The surface covered by the binder was mostly a face of β-strands on the target, a CBM2 domain-containing protein. It offered nonpolar side chains interspersed with small polar groups and an exposed glutamate. The binder was a nanobody of 122 residues. All structures and outcomes were computed rather than measured, so experiments might find different effects on binding.

Target sequence: MAVYSVVNSWSGGFQGSVEVMNHGTSPLNGWAVQWKPGTGTTIGSAWNGALTKGSDGSVTVRNVDHNRVINPDGSVTFGFTATSSGNNFPVGTIGCVG

Starting nanobody: QVQLQESGGGLVQAGGSLRLSCAVSGSTSNIYYMGWYRQAPGKQREFVASIHQYGGTSYRDSVKGRFTISRDNAKNTVYLQMNSLKPEDTAVYYCNARSRASSNDTEAQKYWGQGTQVTVSS

Residues are numbered sequentially along each chain, not by an antibody scheme. Every mutation was made in the nanobody, and each variant was compared with the reference, the best design up to that point.

The first variant had asparagine in place of Arg98, in CDR3, and predicted binding was reduced. The arginine had formed a salt bridge with the target's Glu19 and lain against its Met21. The variant could not be placed reliably, perhaps because a short, neutral amide supplies neither the reach nor the charge.

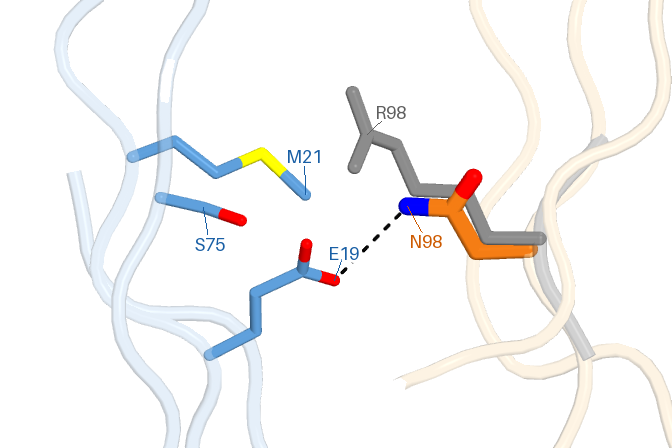
Asparagine (new side chain, orange) in place of Arg98 (old side chain, gray), with target residues Glu19, Met21 and Ser75 in blue. Only one of the repeated predictions is pictured each time, with dashes for its possible hydrogen bonds; the text counts only contacts that most of the models share.

Valine in place of Ala108, also in CDR3, improved predicted binding. Alanine had only grazed the target's Glu19, whereas valine packed against it, probably filling a small gap with its two extra carbons. Framework Tyr37 also gained a hydrogen bond to the target's His23. This variant became the reference.

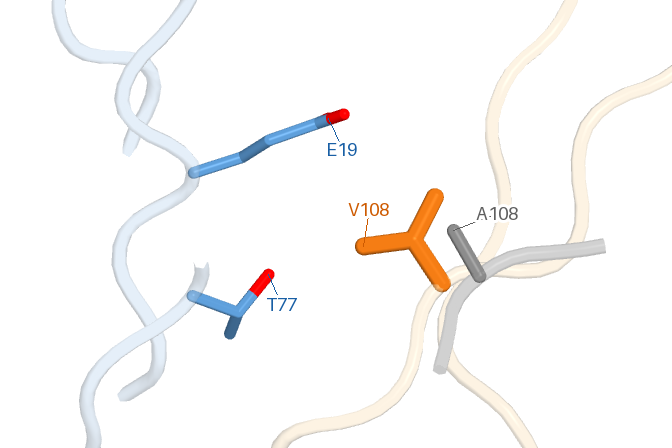
Valine in place of Ala108, with target Glu19 and Thr77.

With serine in place of His52, phenylalanine in place of Arg100 and tyrosine in place of Ser102, predicted binding was essentially unchanged. In CDR2, Ser52 lost a hydrogen bond to the backbone of target Tyr4. In CDR3, Phe100 exchanged backbone hydrogen bonds for packing on target Ser5, Val7 and Ser17, while position 102 still made no lasting contact. Losses and gains may have cancelled.

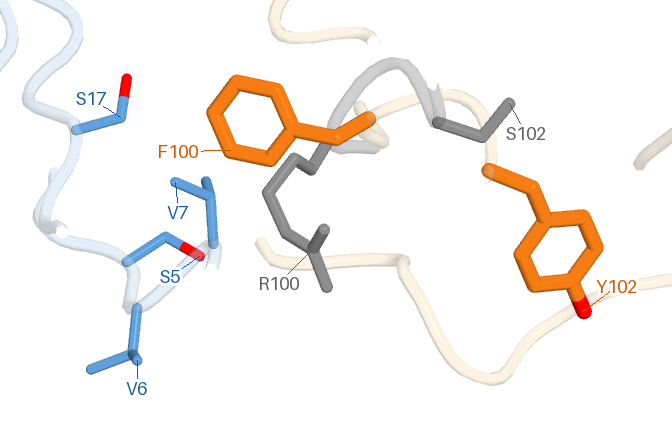
Phenylalanine in place of Arg100 and tyrosine in place of Ser102, with target Ser5, Val6, Val7 and Ser17.

Methionine in place of Thr106, in CDR3, also left predicted binding about level. The longer side chain reached beyond the target's Thr77 to its Trp47 and Phe78, but the cost of ordering a flexible chain may have offset this wider contact.

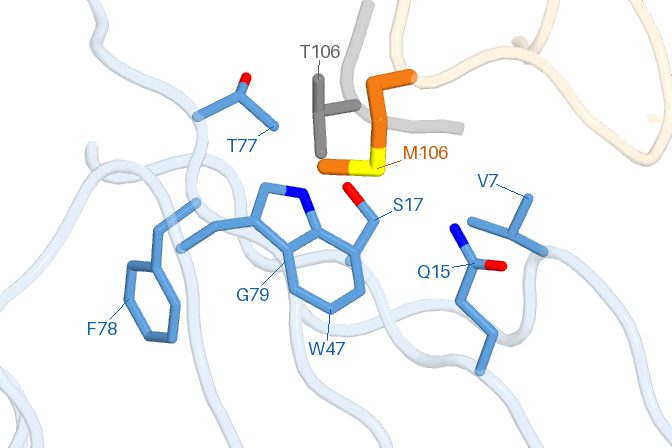
Methionine in place of Thr106, with target Trp47, Thr77 and Phe78.

A variant with phenylalanine in place of Tyr33, threonine in place of Ser50 and serine in place of Arg100 underperformed badly in silico. Tyr33, in CDR1, had covered target Met1, Val3 and Met21, Ser50 had brushed Met1, and Arg100 had bonded to the target's backbone. No dependable complex emerged, and the loss could not be assigned to one mutation.

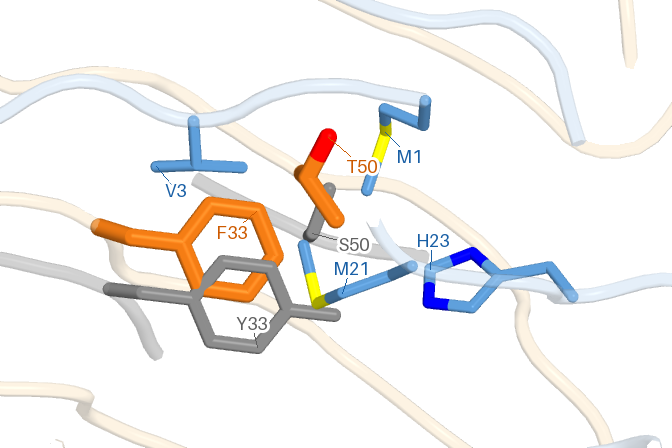
Phenylalanine in place of Tyr33 and threonine in place of Ser50, with target Met1, Val3, Met21 and His23.

Tyrosine in place of Arg98 sharply reduced predicted binding, leaving the nanobody's position uncertain. Tyrosine is large and can donate a hydrogen bond, but cannot form a salt bridge with the target's Glu19. Bulk alone was apparently insufficient.

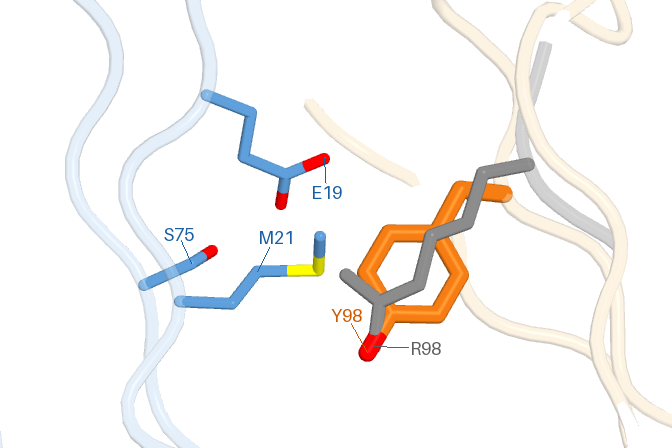
Tyrosine in place of Arg98, with target Glu19, Met21 and Ser75.

The next variant combined leucine in place of Tyr32, glycine in place of Ser58 and leucine in place of Arg100, and predicted binding was greatly reduced. Tyr32, in CDR1, had rested on target Val3 and Ser5 and hydrogen-bonded to Glu19, while Ser58, in CDR2, had scarcely met the target. Neither leucine could retain its predecessor's side-chain hydrogen bonds, but without a trustworthy pose the cause remained open.

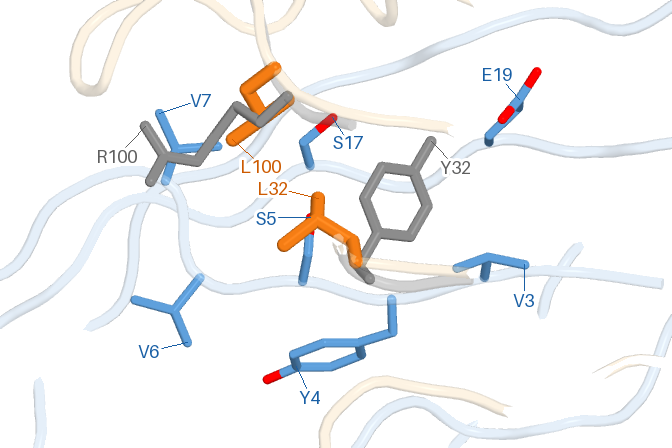
Leucine in place of both Tyr32 and Arg100, with target Val3, Ser5, Val7 and Glu19.

Proline in place of Asp105, in CDR3, made no appreciable difference to predicted binding. Packing on the target's Val7 persisted, while hydrogen bonds from Asp105 to target Gln15 and from Tyr37 to target His23 disappeared. Neither bond seemed essential.

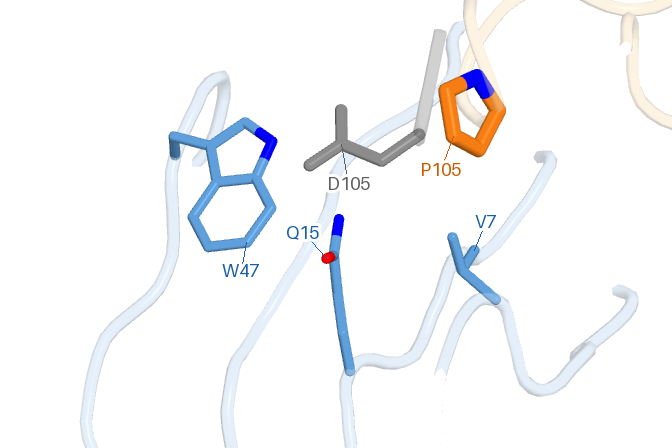
Proline in place of Asp105, with target Val7, Gln15 and Trp47.

Predicted binding was likewise unchanged with leucine alone in place of Arg100. Hydrogen bonds to the backbone of target Val6 and Val7 gave way to packing on Val7 and Ser17. The earlier loss involving this leucine therefore probably arose from the mutations at 32 or 58, or from the combination.

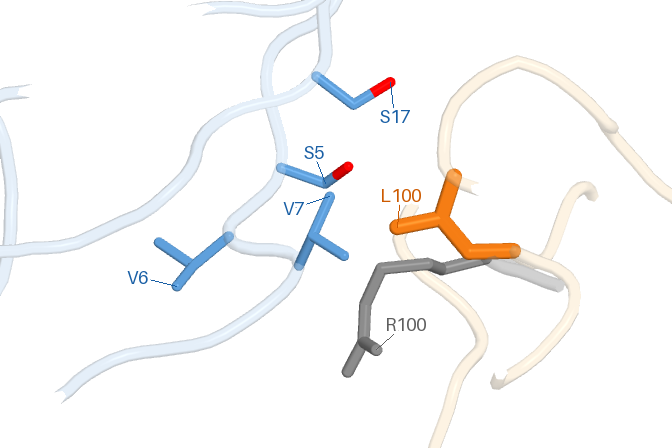
Leucine in place of Arg100, with target Val6, Val7 and Ser17.

Leucine in place of Asp105 performed much like the reference in silico. As with proline, contact with target Val7 survived and the bond to Gln15 did not. The nanobody's Tyr54 gained a hydrogen bond to the backbone of target Val6. Position 105 evidently did not require a charge.

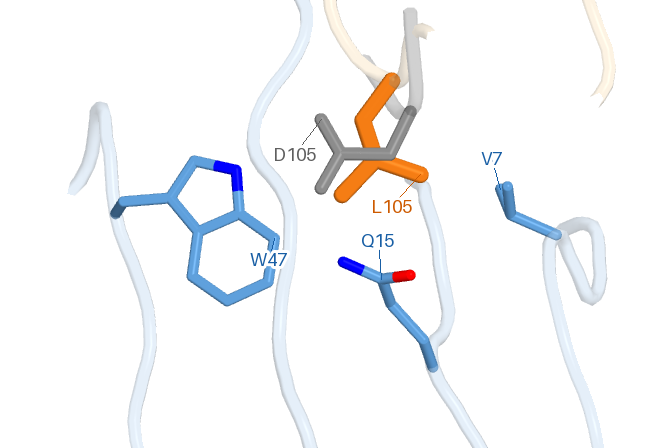
Leucine in place of Asp105, with target Val7, Gln15 and Trp47.

Asparagine in place of Val108 reduced predicted binding. It made only glancing contact with target Glu19 and Thr77, and the nanobody's Tyr33 lost its packing on target Met1. A polar amide, which is costly to strip of water, seemed a poor substitute for valine's compact hydrocarbon.

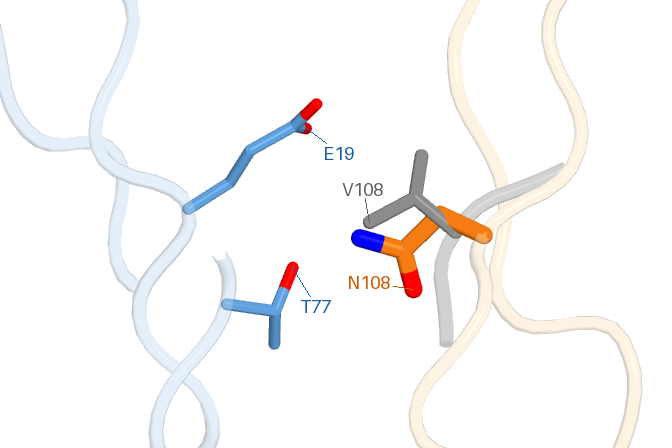
Asparagine in place of Val108, with target Glu19 and Thr77.

The variant with isoleucine in place of Thr106 outperformed the reference in silico and replaced it. Isoleucine kept the contact with target Thr77 and added Phe78. Since methionine had also reached Phe78 without benefit, the advantage may have come from adding nonpolar surface while preserving threonine's restrictive β-branch.

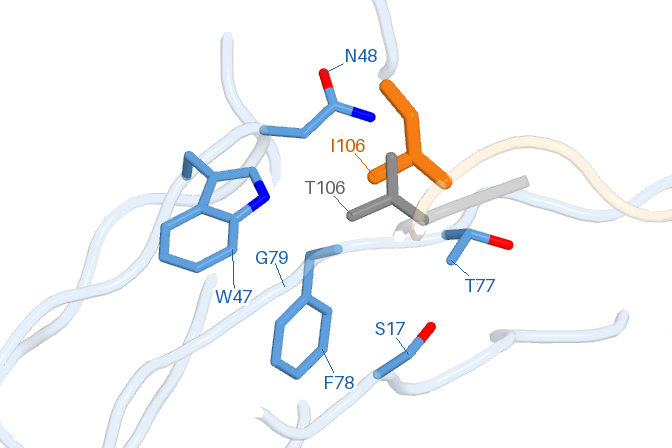
Isoleucine in place of Thr106, with target Trp47, Thr77 and Phe78.

With arginine in place of Tyr32, predicted binding was severely reduced and no convincing pose was found. Arginine might in principle have paired with the target's Glu19, but it lacked the ring that had covered target Val3 and Ser5, and Arg98 already engaged that glutamate.

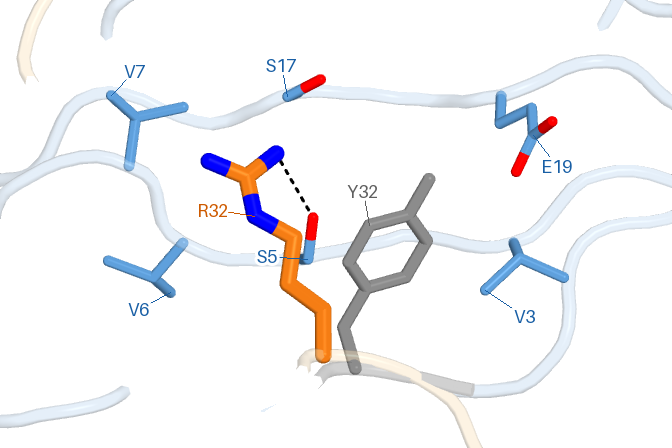
Arginine in place of Tyr32, with target Val3, Ser5 and Glu19.

Glycine in place of Arg98 underperformed by a wide margin in silico, again without a settled binding mode. It removed the whole side chain that had met target Glu19 and Met21. Three dissimilar replacements had now reduced predicted binding, suggesting a need for arginine's length and charge.

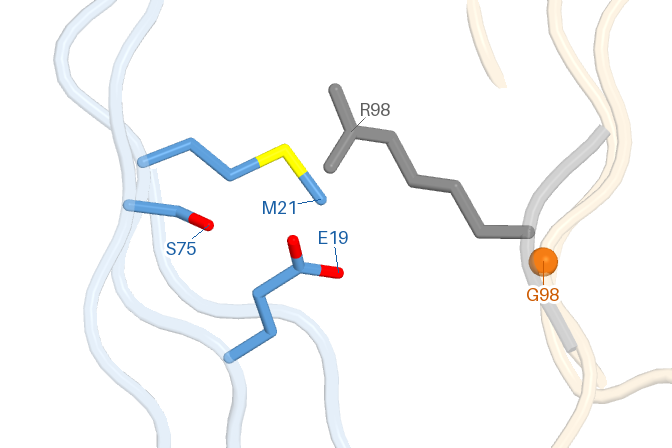
Glycine in place of Arg98, with target Glu19, Met21 and Ser75.

Threonine in place of Ser99, the next residue in CDR3, left predicted binding unchanged. Neither side chain engaged the target consistently, so the added methyl group presumably had little to act on.

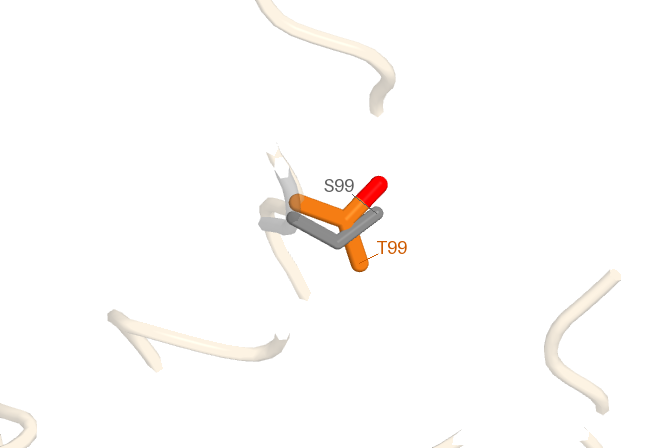
Threonine in place of Ser99, with no target residue near enough to be drawn.

Phenylalanine in place of Tyr33, tyrosine in place of Arg100 and isoleucine in place of Asp105 together improved predicted binding, and all three were carried forward. Phe33 retained the packing on target Met1, Val3 and Met21. Tyr100 lay on target Val7, and Ile105 on Val7, Gln15 and Trp47, both giving up their predecessors' hydrogen bonds. Covering this patch with uncharged side chains may have helped, although no single mutation could be credited.

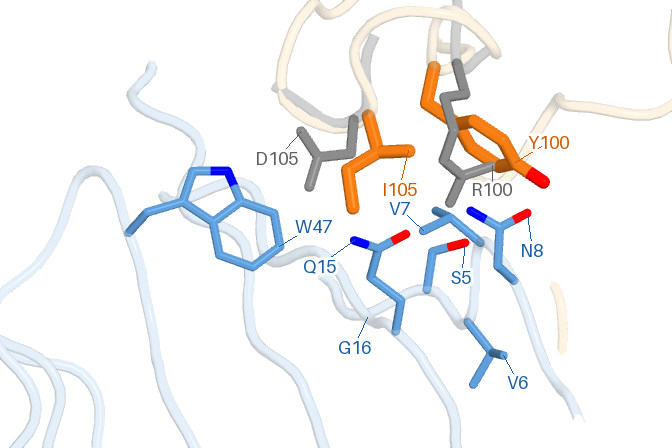
Isoleucine in place of Asp105 and tyrosine in place of Arg100, with target Val7, Gln15 and Trp47.

Serine in place of Tyr32 underperformed this new reference in silico. It formed a hydrogen bond to target Ser5 but lost the ring's packing on Val3, Ser5 and Glu19. The nanobody's Tyr100 took over hydrogen bonding to Glu19, which suggested that the missing ring mattered in its own right.

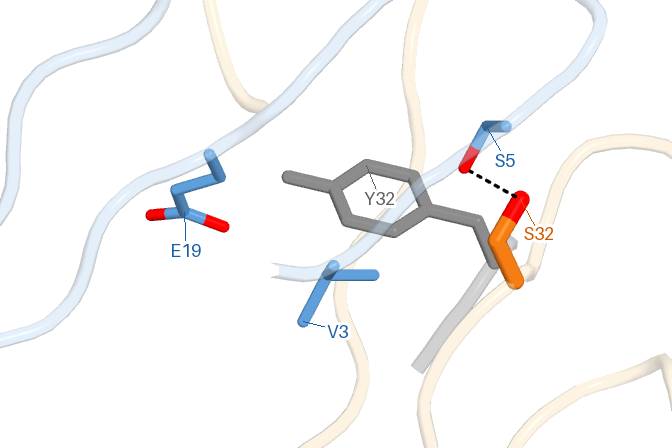
Serine in place of Tyr32, with target Val3, Ser5 and Glu19.

Tyrosine in place of Phe33, valine in place of Gly56 and aspartate in place of Ile105 reduced predicted binding. Position 33 kept its contacts, and position 56, in CDR2, stayed clear of the target. Asp105, however, only skimmed target Val7 and no longer packed on Gln15 or Trp47. This was a plausible cause, though it was not tested alone.

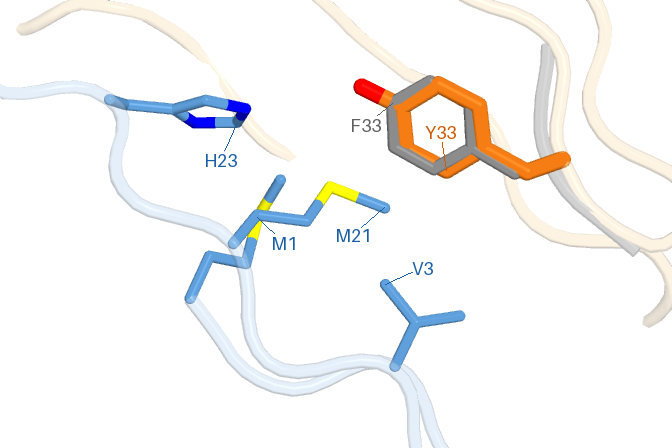
Tyrosine in place of Phe33, with target Met1, Val3, Met21 and His23.

Predicted binding was reduced by leucine in place of Val108. Leucine still met target Glu19 but lost Thr77, and the nanobody's Ile106 lost contact with target Trp47. As alanine, asparagine and leucine had all ranked below valine, the site appeared to select for shape as well as nonpolar character.

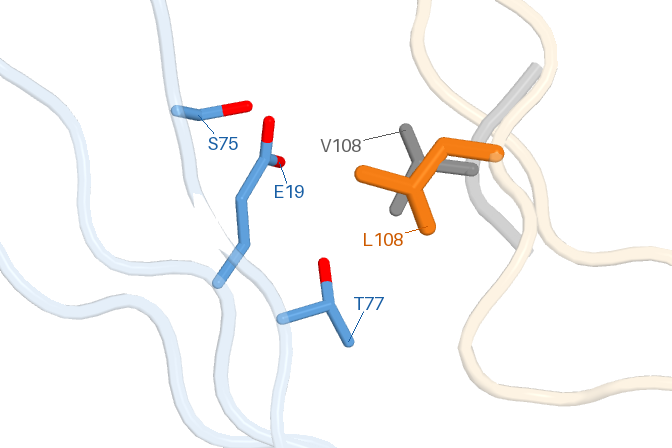
Leucine in place of Val108, with target Glu19, Ser75 and Thr77.

The best design overall carried Phe33, Tyr100, Ile105, Ile106 and Val108. It far outperformed the starting nanobody in silico, although its interface was predicted with only moderate confidence.

Final nanobody: QVQLQESGGGLVQAGGSLRLSCAVSGSTSNIYFMGWYRQAPGKQREFVASIHQYGGTSYRDSVKGRFTISRDNAKNTVYLQMNSLKPEDTAVYYCNARSYASSNIIEVQKYWGQGTQVTVSS

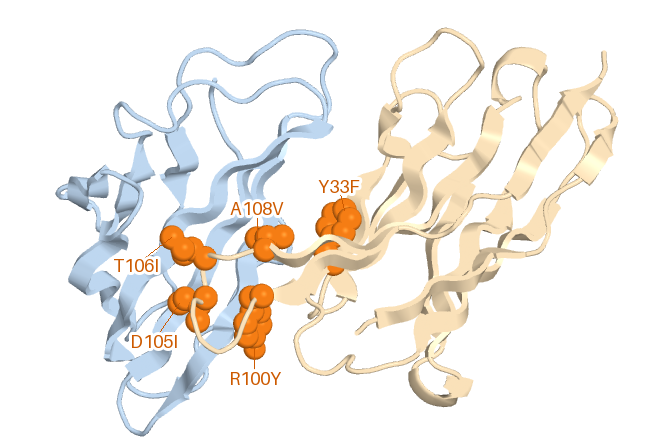
The final complex, with the target in pale blue, the nanobody in pale orange and side chains that differ from the start as orange spheres.

For this target, the predictions favored two anchors at its Glu19: the binder's Arg98, making a salt bridge, and Tyr32, providing both a ring and a hydrogen bond. Beside them, an aromatic residue at binder position 33 covered target Met1, Val3 and Met21. In CDR3 they favored β-branched hydrocarbons, with valine at 108 against target Glu19 and Thr77, and isoleucine at 106 against target Trp47, Asn48, Thr77 and Phe78. Binder positions 100 and 105, over the target's Val7, tolerated uncharged side chains, with tyrosine and isoleucine favored as part of a combination. The changes to avoid were replacing Arg98 or Tyr32, and putting a smaller, larger or polar side chain at 108.